Scientist: The target is a cation transporter from Pirellulaceae, possibly just one domain of it: MSTIVKRTSYVSISAALLIALLASSQSHAETKSRVTTTITVGEMCGGCVKQIIARFDKVKEVAKIHCDIQTKSVVLYPAKNIRLSPAKLWETMESIGKHPLKLVGPDGTFTSKPKKN

The starting nanobody, numbered sequentially along its chain, is: QVQLQESGGGLVQAGGSLRLSCAASGGTFNIATMGWFRQAPGKEREFVAASRLYDDSTYYADSVRGRFTISRDNAKNTVYLEMNSLKPEDTAVYYCAASLGVVYSVSRPDAYDFWGQGTQVTVSS

Modelled complex:
């Protein structure tokens, strides 16, 4: 009397588990906590934006910049472990002919050129 | 709202090539910086490459310089990563990242506002 050997074939469940592990590594990008400085100017256009971006590329203390034509604003993000100087940022904007109306940052709100000490 | 979708990952033999794509959608007019990061199991996420729209500059981690090329198609709001001469140590989940601002310190993950879900790249020996 012959016995039928039944072989059970399993689809690889390991592949499904590996896909789930990869999906669990997706990050909600960490909400970045940054102490930024915002400068508002009287005029902001495409050419102004290009000048401002190029000038701050030379400022090592600034890690990232975001200009907004609608709000006429420049948001400056500091490099790691750096506190941006209001006076230096104001002077930097003036050096390219962009007169700040307002500067808001961790050292307060300025409506005129901050003083150096 | 910007959404990023990576594609092009997979299994490849050492010495092989892959091309990753990252398509940006939703409010993409002002994306100024796009980059690639990777994370191997048990390791921190590390910088791979970045491209800034402002001056078309490109940046690479030392470990990939000369082997990887970042490029982009602004009309499609898509960035690419061409990976050549792949090594087992390139095995990781690759993430696309984007910022509305111009990032000067491109290697910092905390400078990027939007992230994709990642695509697995596996390089077998």
């Amino acid at each position: 009397m012959s016995t039928i050997v039944k072989r059970t074939s399993y689809v690889s469940i390991s592949a499904a588990l590996l896909i789930a592990l990869l999906a669990s590594s997706q990050s909600h990008a960490e909400t970045k906590s940054r102490v930024t400085t915002t400068i508002t100017v009287g005029e902001m256009c495409g050419g102004c934006v290009k000048q401002i971006i190029a000038r701050f590329d030379k400022v090592k203390e600034v890690a990232k910049i975001h200009c907004d034509i609608q709000t006429k604003s420049v948001v400056l993000y500091p490099a790691k472990n750096i506190r941006l100087s209001p006076a230096k940022l104001w002077e930097t904007m003036e050096s390219i002919g962009k007169h700040p109306l307002k500067l808001v940052g961790p050292d307060g709100t300025f409506t005129s050129k901050p003083k150096k000490n | 709202q910007v959404q990023l979708q990576e594609s092009g990952g997979g299994l490849v033999q050492a010495g092989g090539s892959l091309r990753l794509s990252c398509a940006a959608s939703g409010g993409t007019f002002n994306i100024a910086t796009m980059g690639w990061f990777r994370q191997a199991p048990g390791k921190e996420r590390e910088f791979v490459a970045a491209s800034r729209l402002y001056d078309d500059s490109t940046y690479y981690a030392d470990s990939v310089r000369g082997r990887f090329t970042i490029s982009r198609d602004n009309a499609k709001n898509t960035v690419y990563l061409e990976m050549n001469s792949l090594k087992p140590e390139d095995t990781a989940v690759y993430y696309c990242a984007a910022s509305l601002g111009v990032v000067y310190s491109v290697s910092r993950p905390d400078a990027y506002d939007f992230w994709g879900q990642g695509t697995q790249v596996t390089v077998s020996s």

Colleague: All structures and outcomes here are computed rather than measured, with effects on binding judged by scoring the interfaces of predicted complexes.

Scientist: The first step is Val103 to Phe, in the binder's CDR3 loop. How does it fare?

Colleague: It is inferior by the score, and the mutation is dropped. Val103 rests against the target's Lys64, but with Phe the complex has no reliable predicted arrangement. The ring may be too bulky for a spot that suits a compact side chain.

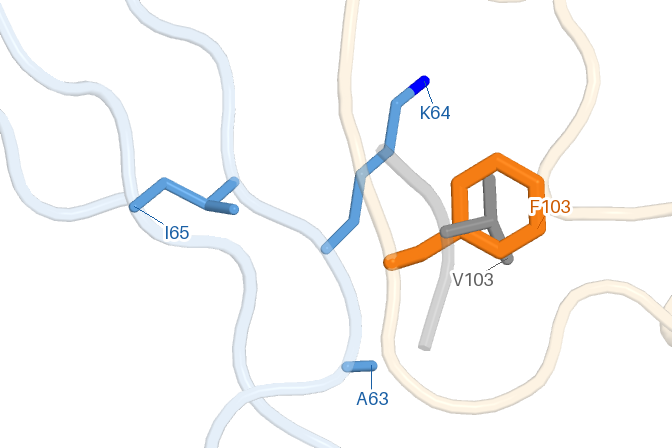
Val103 to Phe near the target's Ala63, Lys64 and Ile65, with the old side chain gray, the new one orange and target residues blue. The close-ups each come from a single predicted structure, whose polar contacts are dashed; the text counts only contacts that most of the models share.

Scientist: What about Leu100 to Met, in the same loop?

Colleague: That one is superior by the score and becomes the parent sequence. Leu and Met both only graze the target's His66, while farther along the loop the binder's Ser105 gains packing against the target's Ala63. The flexible, unbranched Met may help the loop settle, though its own contacts don't explain the gain.

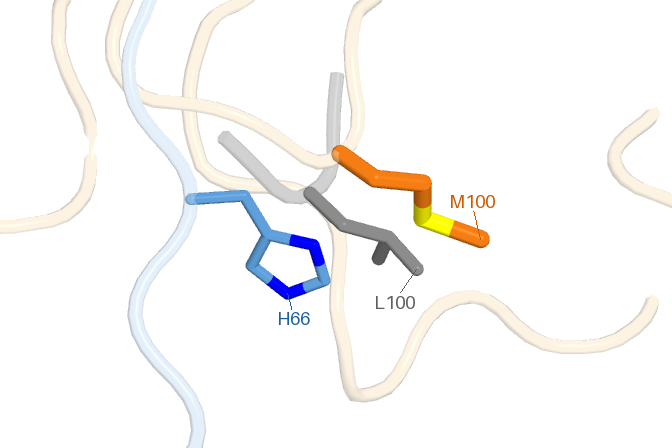
Leu100 to Met, shown with the target's His66.

Scientist: And Asp113 to Tyr, near the end of CDR3?

Colleague: By the score it is far inferior, so Asp stays. Asp113 forms a salt bridge with the target's Lys64, which a neutral Tyr cannot do, and the variant cannot be placed with confidence. This parent sequence seems to need the charge pair, or to lack room for the ring.

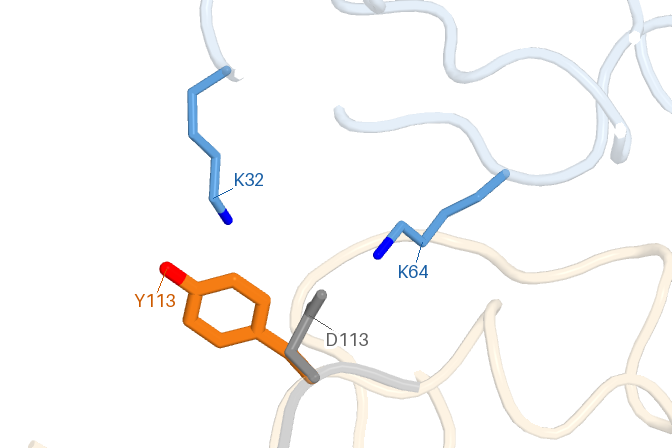
Asp113 to Tyr near the target's Lys32 and Lys64, with the variant laid onto the earlier design's pose.

Scientist: What happens with Val102 to Pro?

Colleague: The variant is far inferior by the score and is set aside. This CDR3 valine leans on Ile53 in a target helix and makes a backbone-to-backbone hydrogen bond with Ile65 in a target strand. With Pro, no dependable pose emerges. Proline has no amide hydrogen and restricts the backbone, so it probably disrupts that strand pairing.

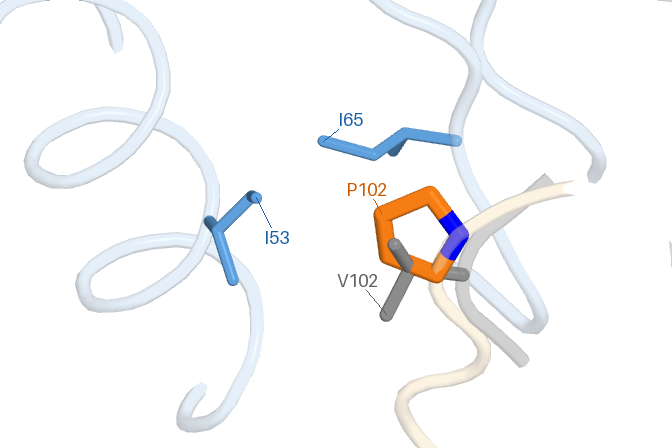
Val102 to Pro beside the target's Ile53 and Ile65.

Scientist: How does Asp110 to Glu compare?

Colleague: It is about level by the score, and the parent sequence stands. Here Asp110, in CDR3, has no consistent contact with the target, and the longer Glu merely brushes the target's Lys80. Keeping the charge and adding a little reach apparently matters little at the fringe of the interface.

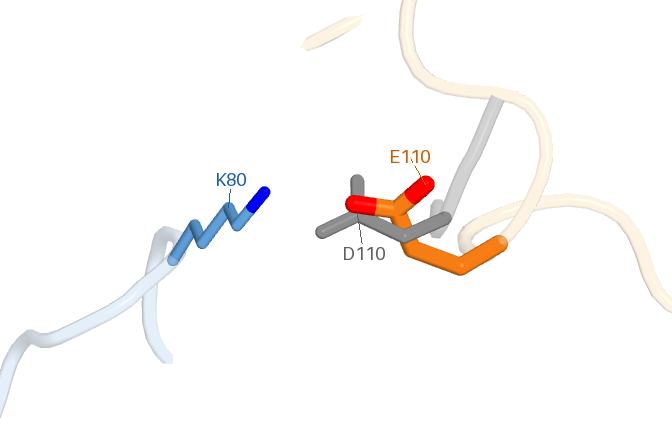
Asp110 to Glu, shown with the target's Lys80.

Scientist: Next come two CDR3 mutations together, Gly101 to Tyr and Tyr104 to Phe.

Colleague: The pair is superior by the score, and both are carried forward. Gly101 hardly reaches the target's Lys64, Ile65 and His66, whereas Tyr101 lies against all three, plus Val75 and Tyr77 on another strand. Phe104 gives up the hydrogen bond from Tyr104 to the backbone of the target's Ile53. It keeps the packing against Phe56, Asp57, Val62, Ala63, Lys64 and Ile65, and the backbone pairing with Ala63.

Elsewhere, the binder's Met100 gains a backbone hydrogen bond to His66, Ser99 loses its hydrogen bond to Lys64, and Ser105 loses its backbone bond and packing with Ala63. The added surface covered by Tyr101 is a plausible benefit, but neither mutation is tested alone, so the credit belongs to the pair.

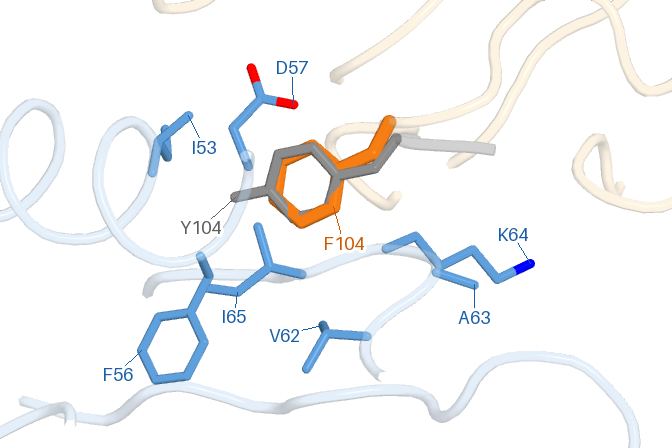
Tyr104 to Phe among the target's Ile53, Phe56, Asp57 and Val62 through Ile65.

Scientist: From that parent sequence, what does Phe104 to Asn do?

Colleague: It comes out far inferior by the score, so Phe remains. The ring sits between the target's helix and strand, against nonpolar residues such as Phe56, Val62 and Ile65. Asn leaves the binder without a trustworthy pose, presumably because a short polar amide is a poor filler for that space.

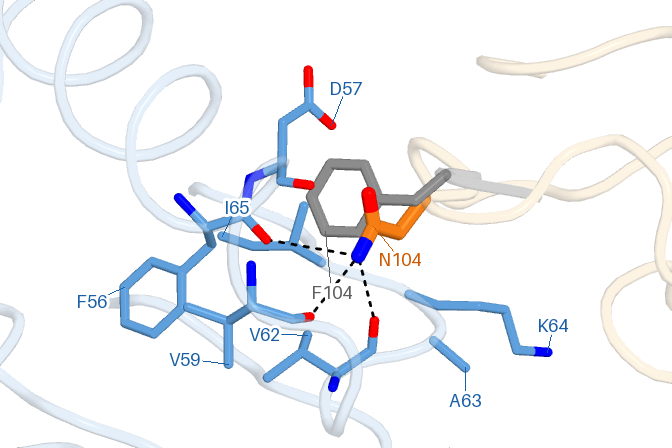
Phe104 to Asn near the target's Phe56, Asp57, Val59 and Val62 through Ile65.

Scientist: And Phe104 to Gly?

Colleague: Gly is also far inferior by the score and is discarded. The prediction finds no convincing placement. Removing the side chain takes away all the ring's packing, and the extra flexibility may loosen the backbone pairing with the target's Ala63.

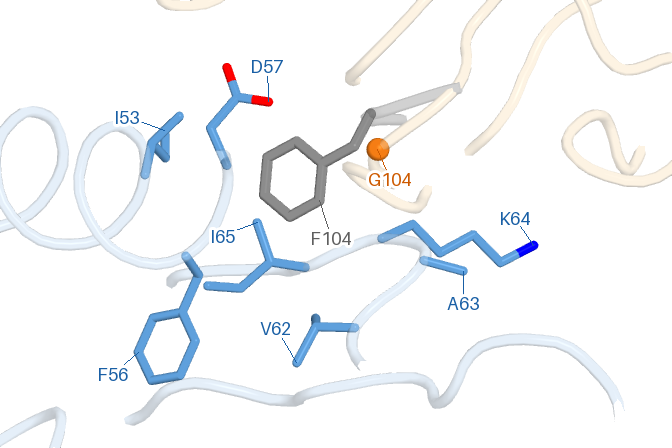
Phe104 to Gly near the target's Ile53, Phe56, Asp57 and Val62 through Ile65, with the variant laid onto the earlier design's pose.

Scientist: Suppose Ser99 to Asp is combined with Val103 to Asp, both in CDR3.

Colleague: The score puts that combination far inferior, and neither mutation is kept. In the parent sequence, Ser99 just skims the target's Lys64 and Val103 packs against it. Two acids near a lysine might seem attractive, yet the resulting pose is unreliable. Burying charge or losing the valine's nonpolar contact could be responsible, and the two mutations can't be separated.

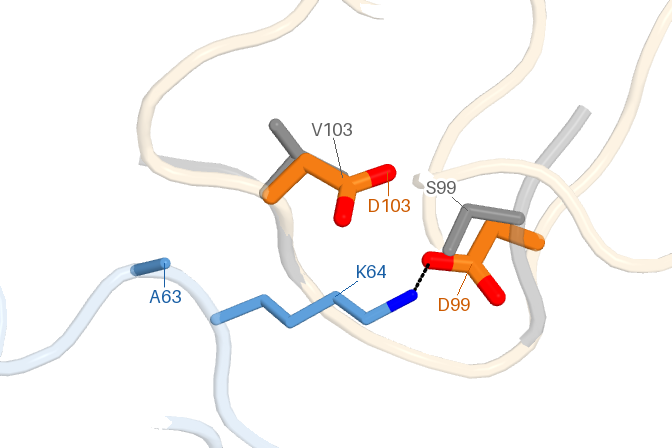
Val103 to Asp and Ser99 to Asp, shown with the target's Ala63 and Lys64.

Scientist: Where does Phe104 to Ile land?

Colleague: Ile is inferior by the score, so the parent sequence is unchanged. It holds the backbone pairing with the target's Ala63 and still packs against Asp57, Val62, Ala63 and Ile65, but no longer against Phe56 or Lys64. The binder also loses Met100's backbone bond to His66 and Val103's contact with Lys64. Nonpolar character seems to preserve the pose, while a side chain that branches close to the backbone fills the site less well.

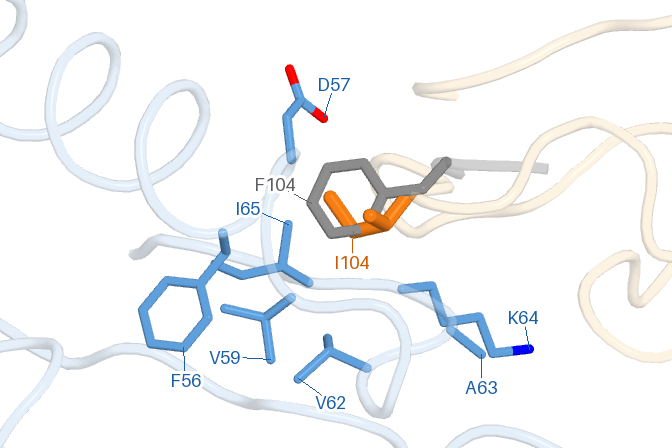
Phe104 to Ile among the target's Phe56, Asp57, Val59 and Val62 through Ile65.

Scientist: What of Phe104 to Ala?

Colleague: This step is far inferior by the score and isn't retained. The ring's broad contact with helix and strand gives way to an uncertain pose. A methyl group is nonpolar but probably much too small to anchor the loop.

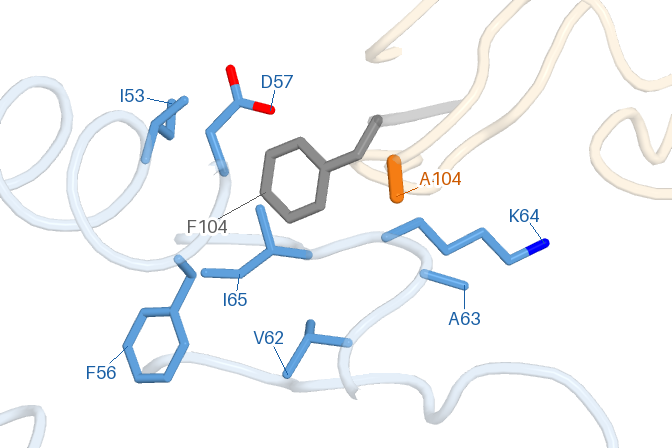
Phe104 to Ala near the target's Ile53, Phe56, Asp57 and Val62 through Ile65, with the variant laid onto the earlier design's pose.

Scientist: How about Asp113 to Trp?

Colleague: Trp proves far inferior by the score, and Asp stays in place. It cannot form the salt bridge to the target's Lys64, and no credible complex is predicted. As with Tyr earlier, a large ring seems unable to make up for the charge pair in this version of the loop.

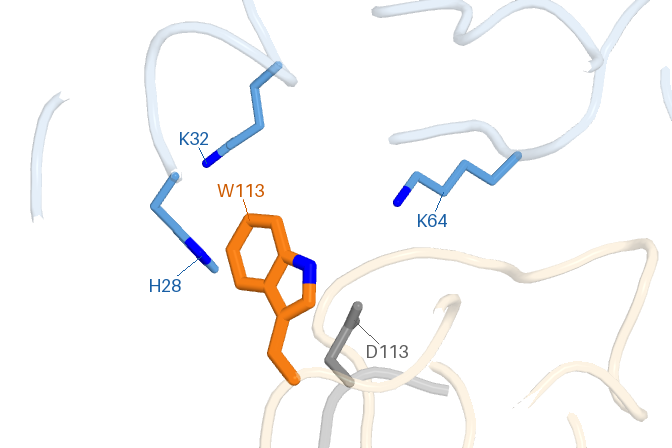
Asp113 to Trp near the target's His28, Lys32 and Lys64.

Scientist: And Phe104 to Leu?

Colleague: The two are roughly equal by the score, so the parent sequence keeps Phe. Leu touches the same six target residues, including Phe56 and Lys64, and maintains the backbone pairing with Ala63. The binder's Met100 bond to His66 and Val103 contact with Lys64 disappear, just as with Ile, so those losses alone are unlikely to explain Ile's result. The site appears to need nonpolar bulk with enough reach, whether aromatic or not.

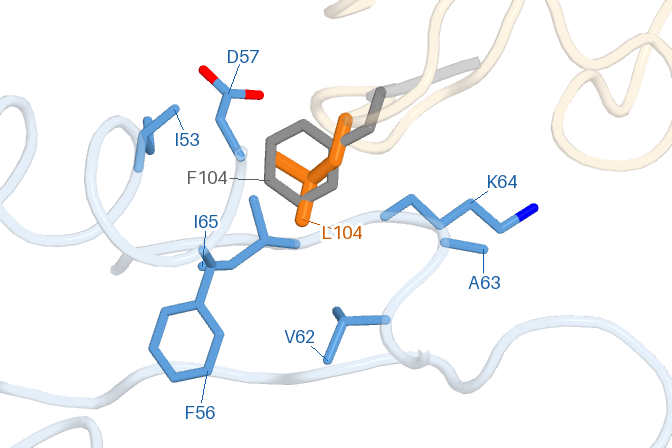
Phe104 to Leu among the target's Ile53, Phe56, Asp57 and Val62 through Ile65.

Scientist: What does Ala111 to Gly do in CDR3?

Colleague: It gives a design superior by the score, which becomes the parent sequence. Either residue makes a backbone hydrogen bond to the target's Lys64. The binder actually loses some packing, between Tyr101 and the target's Val75 and between Val102 and the target's Ile65, so the contacts don't account for the improvement. Glycine may let the loop adopt a less strained shape.

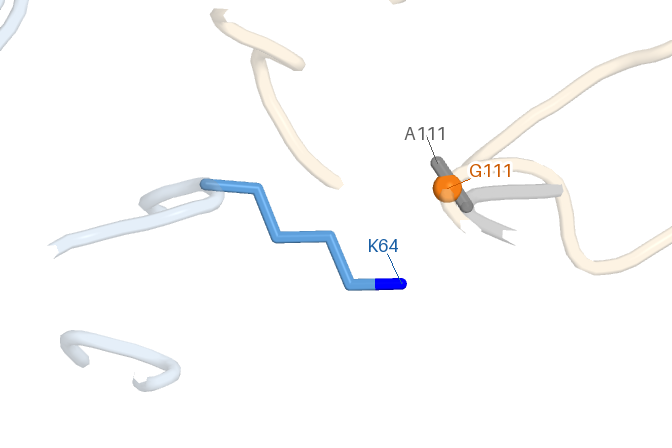
Ala111 to Gly beside the target's Lys64.

Scientist: And Asp113 to Tyr, on this parent sequence?

Colleague: Here it is superior by the score, and it is kept. The salt bridge with the target's Lys64 goes, and Tyr113 packs against Glu30 in a target helix. The binder's Ser99 gains a hydrogen bond to Glu30, Met100 gains a backbone bond to it, and framework residue Gln1 gains a backbone bond to the target's Gln26. Removing an acid may make it easier for Glu30 to approach.

The same mutation was far inferior before Tyr101, Phe104 and Gly111 arrived, so its effect depends on the surrounding loop. Gly111 might make room for a ring, since both unfavorable aromatic variants had Ala there, but no comparison isolates that.

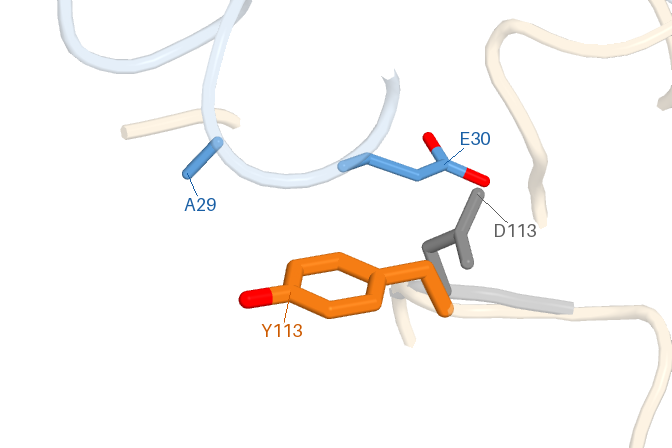
Asp113 to Tyr near the target's Ala29 and Glu30, with the old binder laid onto the new pose.

Scientist: Which design is best overall?

Colleague: The one carrying Leu100 to Met, Gly101 to Tyr, Tyr104 to Phe, Ala111 to Gly and Asp113 to Tyr. It is far superior to the start by the score, and its interface is confidently predicted. Its sequence is: QVQLQESGGGLVQAGGSLRLSCAASGGTFNIATMGWFRQAPGKEREFVAASRLYDDSTYYADSVRGRFTISRDNAKNTVYLEMNSLKPEDTAVYYCAASMYVVFSVSRPDGYYFWGQGTQVTVSS

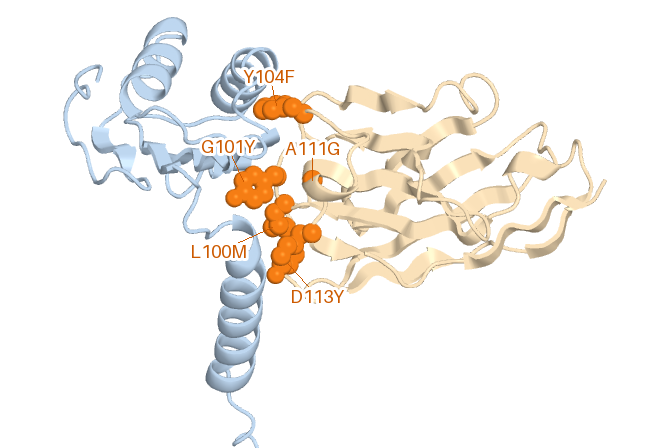
The whole final complex, with the target pale blue, the binder pale orange and side chains that differ from the start as orange spheres.

Scientist: So what does this target want from a binder?

Colleague: The predictions favor a CDR3 that pairs with the target's strand, through the backbones of Val102 with Ile65 and Phe104 with Ala63. Binder position 104 calls for a large, mostly nonpolar side chain between helix and strand, with Phe and Leu doing comparably well. Tyr101, introduced together with Phe104, covers the strand surface and reaches the target's Glu30 and Thr31, as does Met100. A compact Val suits 103, and Gly is favored over Ala at 111. In CDR2, the unmutated Arg52 pairs with the target's Asp57, while Tyr54 rests on Val49 and Ile53.

The predictions disfavor Pro at 102, Phe at 103, paired acids at 99 and 103, and small or polar residues at 104, with Ile there a milder setback. At 113, they favor keeping Asp's salt bridge to the target's Lys64 in the earlier loops, and Tyr against Glu30 only once the other mutations are in place.